Q: What is the target?

A: It is Cas2, a CRISPR-associated endoribonuclease from Cetobacterium, or possibly one domain of it.

Q: Here are the starting sequences.

Target: MIYIVSYDISNNNHRTGLNKFLKENGLLPIQKSVFFGELSPQGKQSLIKNSKIFFNNKKDSLLFIGLCSDDFSNFKRVGFNKDLNKLRKEEVEFL

Minibinder, 72 residues: SREAALRAARTLLAMAVTLVDLIEEAERRGDERRAEKYRRIHDKVAAALGKLVDRYGFSVVGLINEYEAANQ

Computed backbone of the complex, before any changes:
Amino acid sequence: MIYIVSYDISNNNHRTGLNKFLKENGLLPIQKSVFFGELSPQGKQSLIKNSKIFFNNKKDSLLFIGLCSDDFSNFKRVGFNKDLNKLRKEEVEFL
Amino acid sequence: SREAALRAARTLLAMAVTLVDLIEEAERRGDERRAEKYRRIHDKVAAALGKLVDRYGFSVVGLINEYEAANQ
Repeated sequence: MIYIVSYDISNNNHRTGLNKFLKENGLLPIQKSVFFGELSPQGKQSLIKNSKIFFNNKKDSLLFIGLCSDDFSNFKRVGFNKDLNKLRKEEVEFL
Repeated sequence: SREAALRAARTLLAMAVTLVDLIEEAERRGDERRAEKYRRIHDKVAAALGKLVDRYGFSVVGLINEYEAANQ
């Protein structure tokens, strides 16, 4: 399933560890603190469990938003979005 | 040295996992004072781990997989 994964983390060193962990799981950074990619149910559970290594559960948060194919097809980002355009190579905007 | 840093990163990861468990147990008991004490320690452990993985390029997934294998 495709996910948007976003975090709100105040400590720079915690953020660095989590950022590296998300990238290693194949998620693509699309904006500051926002990642995009496909996760299996097991991959999602592993990310939730292991993200706790790097963050304070009273100060920090991690958000997962699952996108079905319809949601993904309707997804839009305004402004600078080079990384998303690379990821969606097969989808062509009809202009 | 890189090898000493790797041993430290392994230790810090194990400590972080243990602290998460201790925090969650304290929360289940309603012992918020103890949970906050462990969170303060965990903040320092997680920050130190983050610095090491950043500086030396250690794989976070690799450290986690090693930890899980050793505890199976």

Where is the site?

A: It spans two helical stretches of the target, N13 to N25 and K49 to F54, plus loop residues N11 and F55 to K59. All structures and binding outcomes here come from computation, not measurement. Replacements are always in the binder, and each mutant is built from and compared with the working design, the best so far.

Q: What do V61Y and I64Y do in helix 3?

A: V61 rests against target F21 and E24, and I64 against target F21, N50 and I53. Predicted binding is sharply reduced, and no reliable pose emerges. Two tyrosine rings may be too bulky around F21.

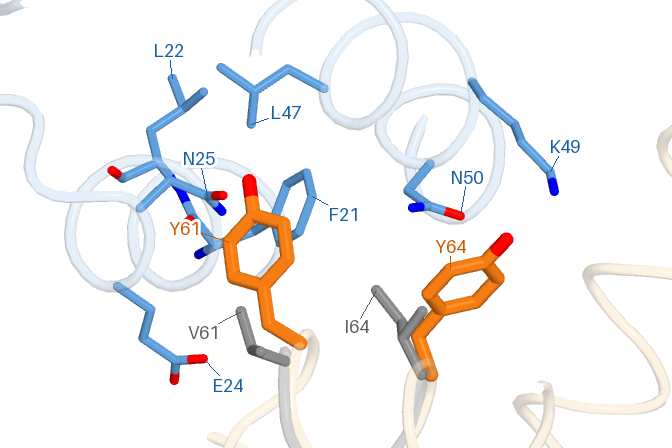
V61Y and I64Y overlaid on the earlier pose near target F21, E24 and N50, with old side chains gray, new ones orange and target residues blue. Dashes in these pictures mark polar contacts in a single prediction; only those that persist from model to model count as bonds in the text.

Q: What about E27D with R39K?

A: E27 in helix 1 and R39 in helix 2 both hydrogen-bond to target N57, and R39 also lies against target K58. This mutant ranks far lower, its placement uncertain. Both charges are preserved, so reach or hydrogen-bond geometry may matter.

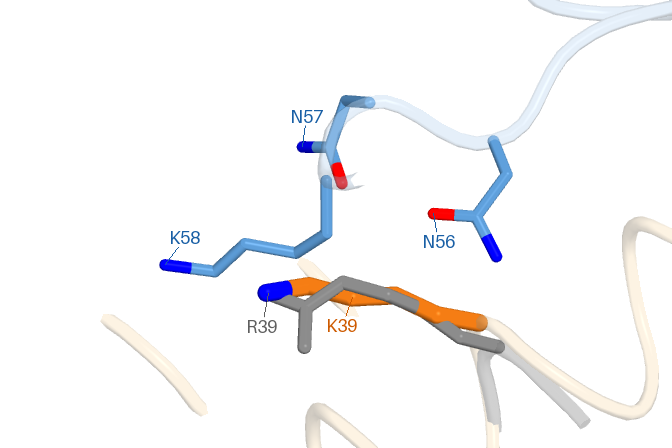
R39K overlaid on the earlier pose near target N56, N57 and K58.

Q: And D43T with E68K?

A: D43 in helix 2 sits against target H14, with a backbone hydrogen bond there and another bond to target N56. E68 in helix 3 only grazes target K49 and N50. The predicted effect is strongly negative, with no dependable pose. Threonine may miss N56, or the added lysine may repel K49.

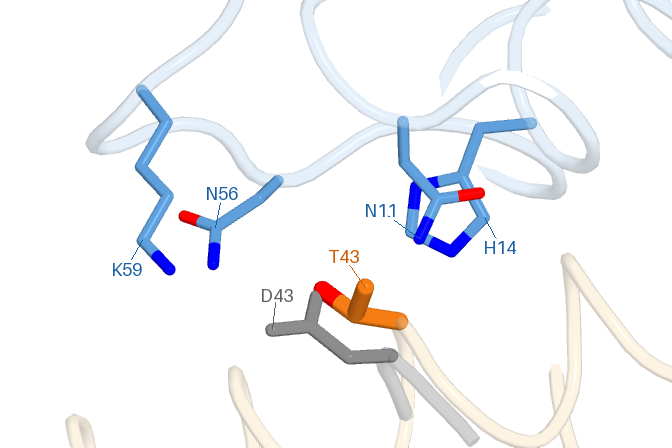
D43T overlaid on the earlier pose near target H14, N56 and K59.

Q: How does A47S fare?

A: A47 in helix 2 brushes target N11, N13 and H14. Predicted binding is improved, and this becomes the working design. Serine hydrogen-bonds to N13 and makes a backbone hydrogen bond with H14, although binder A46 loses target F54. A small hydroxyl probably suits this polar patch.

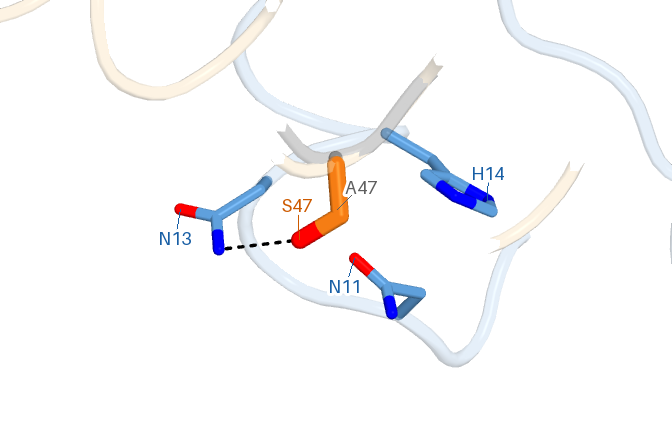
A47S beside target N11, N13 and H14.

Q: What happens with E27H and V60I?

A: E27 bonds to target N57. V60 in helix 3 nestles among target K20, F21 and F54, with a backbone hydrogen bond to target E24. The calculation strongly disfavors the pair and settles on no pose. Isoleucine may overfill that space, or histidine may lose the N57 bond.

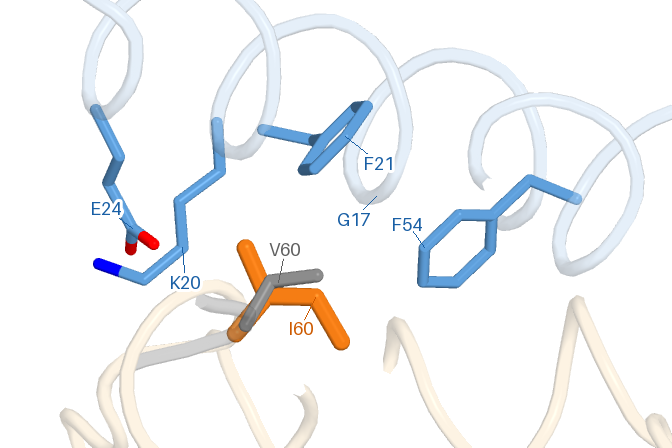
V60I overlaid on the earlier pose near target K20, F21 and F54.

Q: And S59A?

A: S59, in the loop before helix 3, hydrogen-bonds to target E24. The replacement is predicted to be very harmful, leaving no trustworthy pose. Only a hydroxyl is removed, which suggests that it helps secure this loop beside the target's carboxylate.

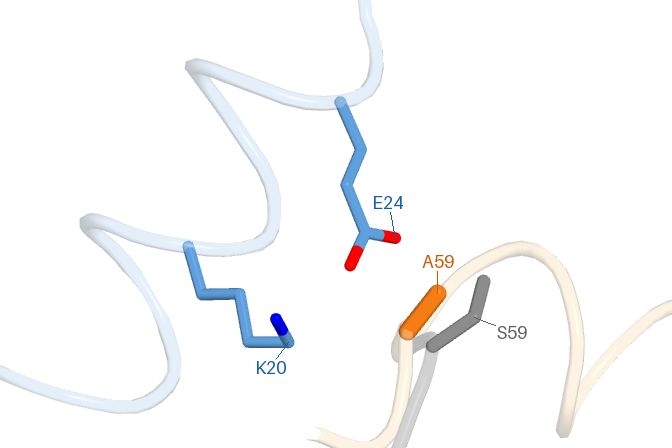
S59A overlaid on the earlier pose near target K20 and E24.

Q: What about R39H with F58Q?

A: R39 contacts target N57 and K58, while loop residue F58 skims target K20 and E24. The mutant ranks much lower and cannot be placed reliably. Histidine may fall short of N57, or losing phenylalanine may loosen the binder's own packing.

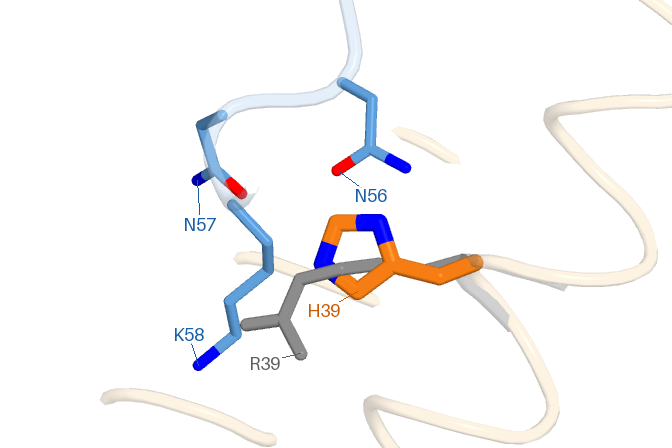
R39H beside target N56, N57 and K58.

Q: How do D43N and A48G fare in helix 2?

A: D43 contacts target H14 and N56 and, in the working design, forms a salt bridge with target K59. A48 has no lasting target contact. The predicted effect is positive, so both are carried forward.

Asparagine keeps H14 and N56 but gives up the salt bridge, and glycine stays clear of the target. Binder E32 pairs with target K58, and binder H42 gains target F55 and N56, while both bonds to target N57 and the bond from S47 to target H14 disappear. This trade does not clearly explain the gain.

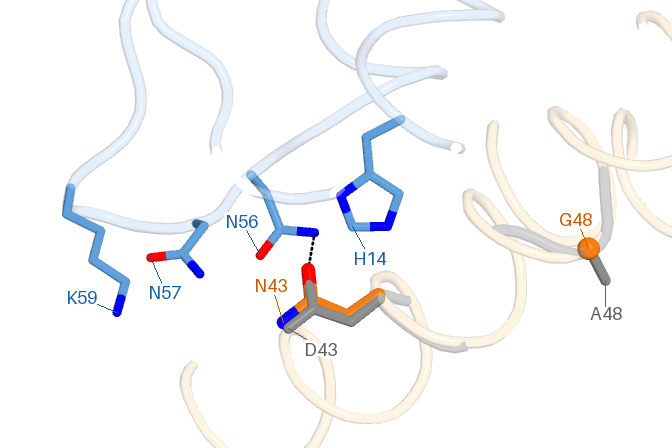
D43N and A48G, with target H14, N56, N57 and K59.

Q: What do E32R, E36P and N43D do in the same helix?

A: E32 forms a salt bridge with target K58, E36 has no regular target partner, and N43 contacts target H14 and N56. Predicted binding is reduced. Aspartate keeps those contacts, but arginine and proline make none, and binder H42 loses target F55 and N56. The broken salt bridge or a proline-strained helix could be responsible.

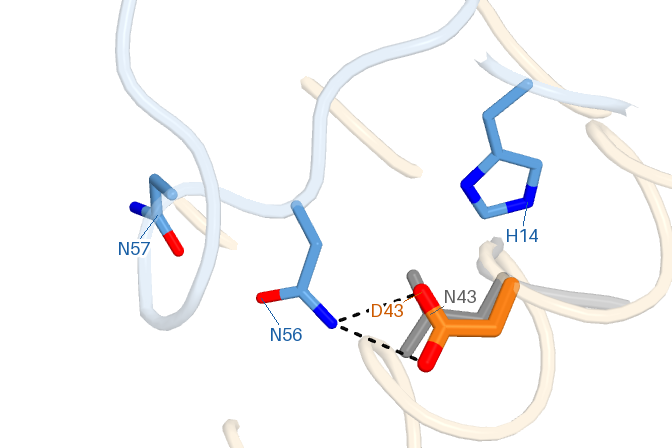
N43D beside target H14, N56 and N57.

Q: And M15E and I23V in helix 1, with N43D?

A: M15 makes no sustained target contact, I23 grazes target N56, and N43 contacts target H14 and N56. The calculation favors this mutant, which becomes the working design.

E15 stays off the interface, V23 brushes target N57, and D43 regains its salt bridge with target K59. The bonds from E27 and R39 to target N57 and from S47 to target H14 return, while E32 loses target K58. The restored polar network may help, but N43D also appears in the previous mutant, so it cannot take the credit alone.

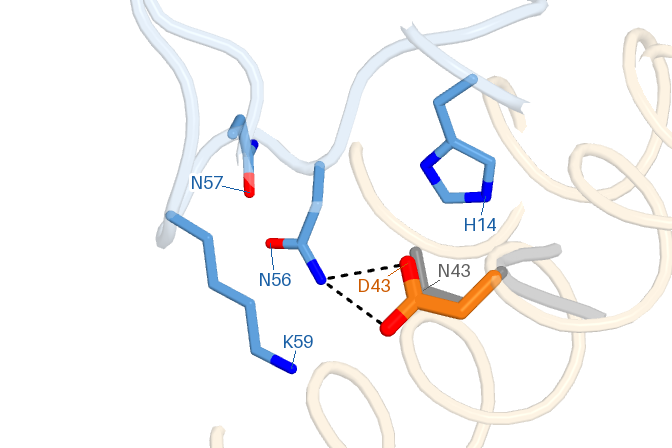
N43D beside target H14, N56, N57 and K59.

Q: What does K51V do?

A: K51 in helix 2 leans on target N13. Predicted binding is essentially unchanged, and the working design keeps lysine. Valine makes the same contact, which suggests that it needs no positive charge.

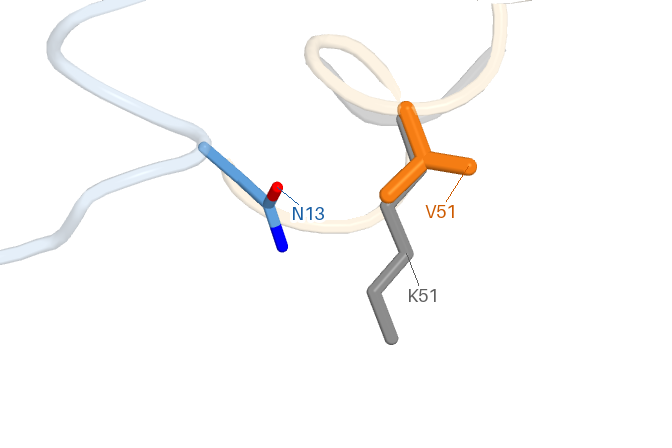
K51V beside target N13.

Q: What about V20M, A46Q and E68Y?

A: V20 in helix 1 meets target K52, A46 sits against target H14, and E68 skims target K49 and N50. The set ranks far lower, with no credible pose. All three side chains grow, so crowding is plausible, perhaps at position 46.

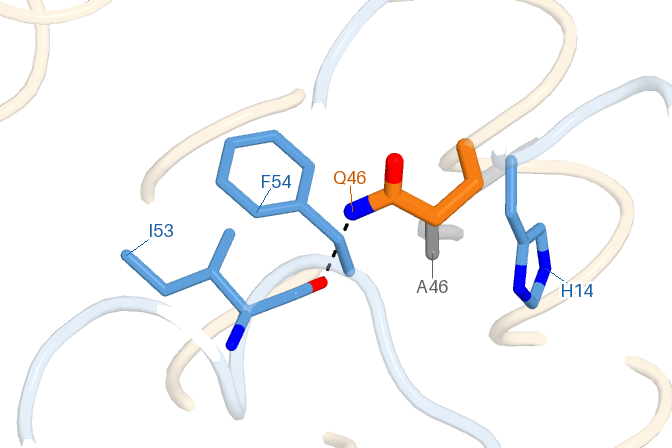
A46Q beside target H14, I53 and F54.

Q: And E27L with V53R?

A: E27 bonds to target N57, and V53 in helix 2 rests on target K20. Predicted binding is greatly reduced, and the pose is unresolved. Leucine's side chain cannot hydrogen-bond, and arginine would put a bulky positive group near K20. Either could contribute.

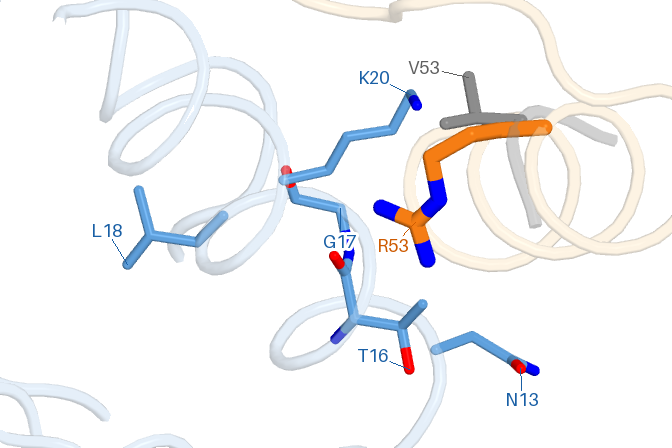
V53R overlaid on the earlier pose near target T16, G17 and K20.

Q: How do G57P, F58Y and S59D fare in the loop?

A: G57 brushes target K20, F58 brushes target K20 and E24, and S59 bonds to target E24. The predicted effect is negative. Proline settles against K20 and E24, and tyrosine just reaches E24, but aspartate holds no contact. Binder V60 also loses target K20 and F21. Repulsion between aspartate and E24, or a stiffer loop, may shift the fit.

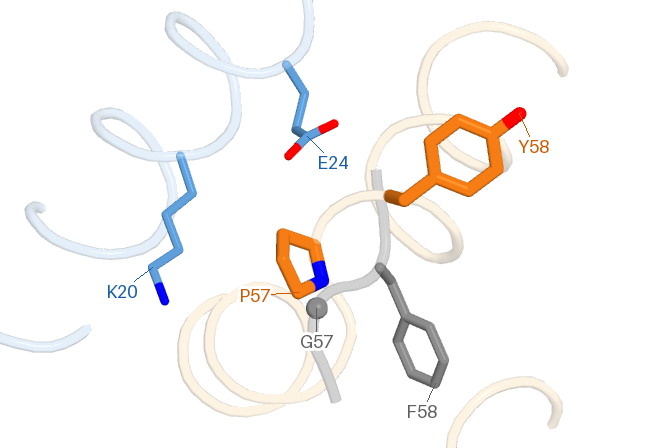
G57P and F58Y near target K20 and E24, with the old binder overlaid on the new pose.

Q: What happens with R39F, S47L and E68K?

A: R39 contacts target N57 and K58, S47 bonds to target N13 and H14, and E68 grazes target K49 and N50. Together they are predicted to be very harmful, and no firm pose results. Greasy side chains probably suit these polar patches poorly, and lysine may again repel K49.

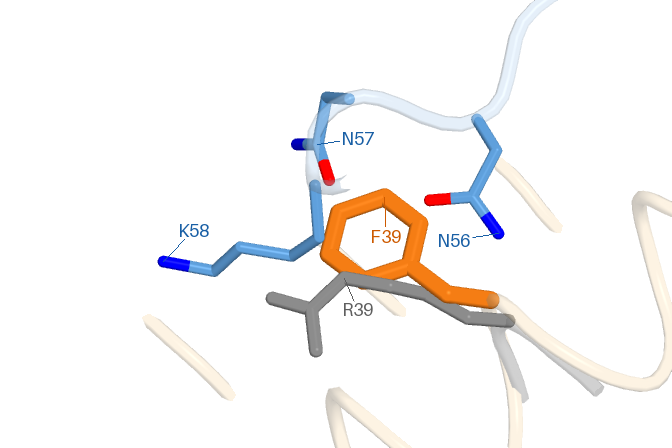
R39F overlaid on the earlier pose near target N56, N57 and K58.

Q: And E24D, E27R and S59T?

A: Binder E24 in helix 1 forms a salt bridge with target K52, E27 bonds to target N57, and S59 bonds to target E24. The mutant ranks about level, so the working design stays.

All three interactions give way to glancing contacts, while binder R39 moves from the like-charged target K58 to target N56, and A46 regains target F54. These shifts may compensate, and none of the three bonds seems indispensable. Threonine keeps the hydroxyl that alanine and aspartate lack, but the contacts do not explain why it is tolerated.

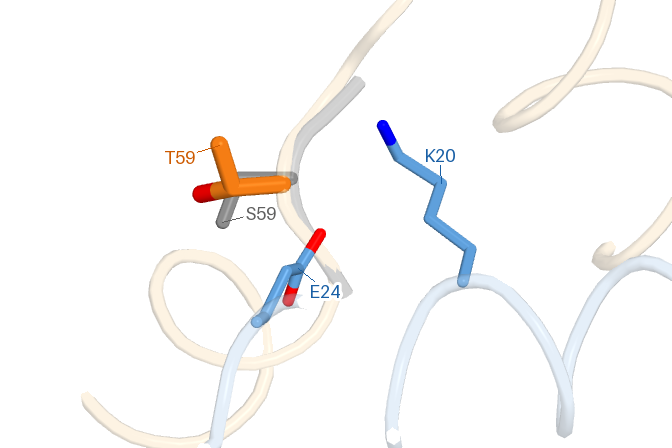
S59T beside target K20 and E24.

Q: What do A46P, L49Y and D54H do in helix 2?

A: A46 lies against target H14, L49 against target F54, and D54 against target T16. The calculation strongly disfavors them. Each new residue keeps its partner, but binder V17 loses target I53, and backbone hydrogen bonds from H42 to target K52 and from D43 to target H14 vanish. Proline may distort the helix, or the larger rings may displace it.

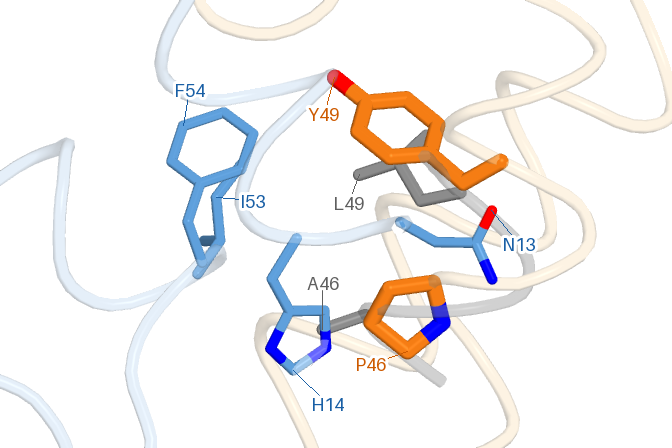
A46P and L49Y beside target N13, H14, I53 and F54.

Q: Which design is best overall?

A: The one carrying M15E, I23V, A47S and A48G, with D43 restored. It ranks far higher than the start, and its interface is modelled with confidence.

Final sequence: SREAALRAARTLLAEAVTLVDLVEEAERRGDERRAEKYRRIHDKVASGLGKLVDRYGFSVVGLINEYEAANQ

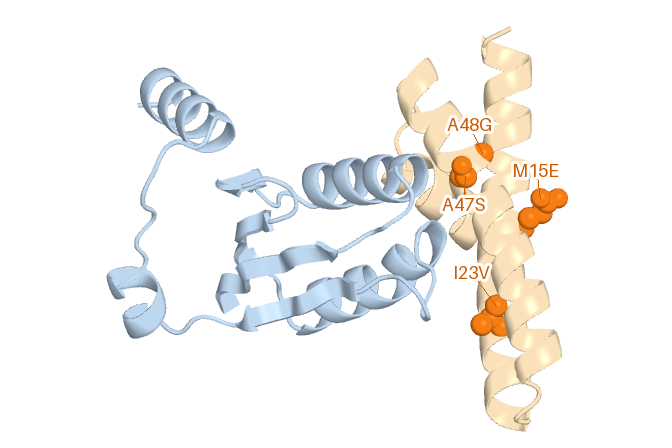
The whole final complex, with the target pale blue, the binder pale orange and side chains that differ from the start as orange spheres.

Q: What does this target want from a binder?

A: The predictions favor aliphatic side chains over target F21, I53 and F54, supplied by binder L13, V17, L49, V60, V61 and I64. They also favor a polar rim: serine at 47 for target N13, aspartate or asparagine at 43 for target H14 and N56, and serine or perhaps threonine at 59 beside target E24. Binder H42 bonds to the target backbone at K52 and I53, and E27 and R39 reach target N57, though position 27 can tolerate change. Position 51 accepts valine as well as lysine.

They disfavor removing the hydroxyl at 59. Mutants with extra bulk at 46, 53, 60, 61 or 64, substitutes for R39, or prolines in helix 2 also rank lower, but these replacements all come in combinations, so each warning is tentative.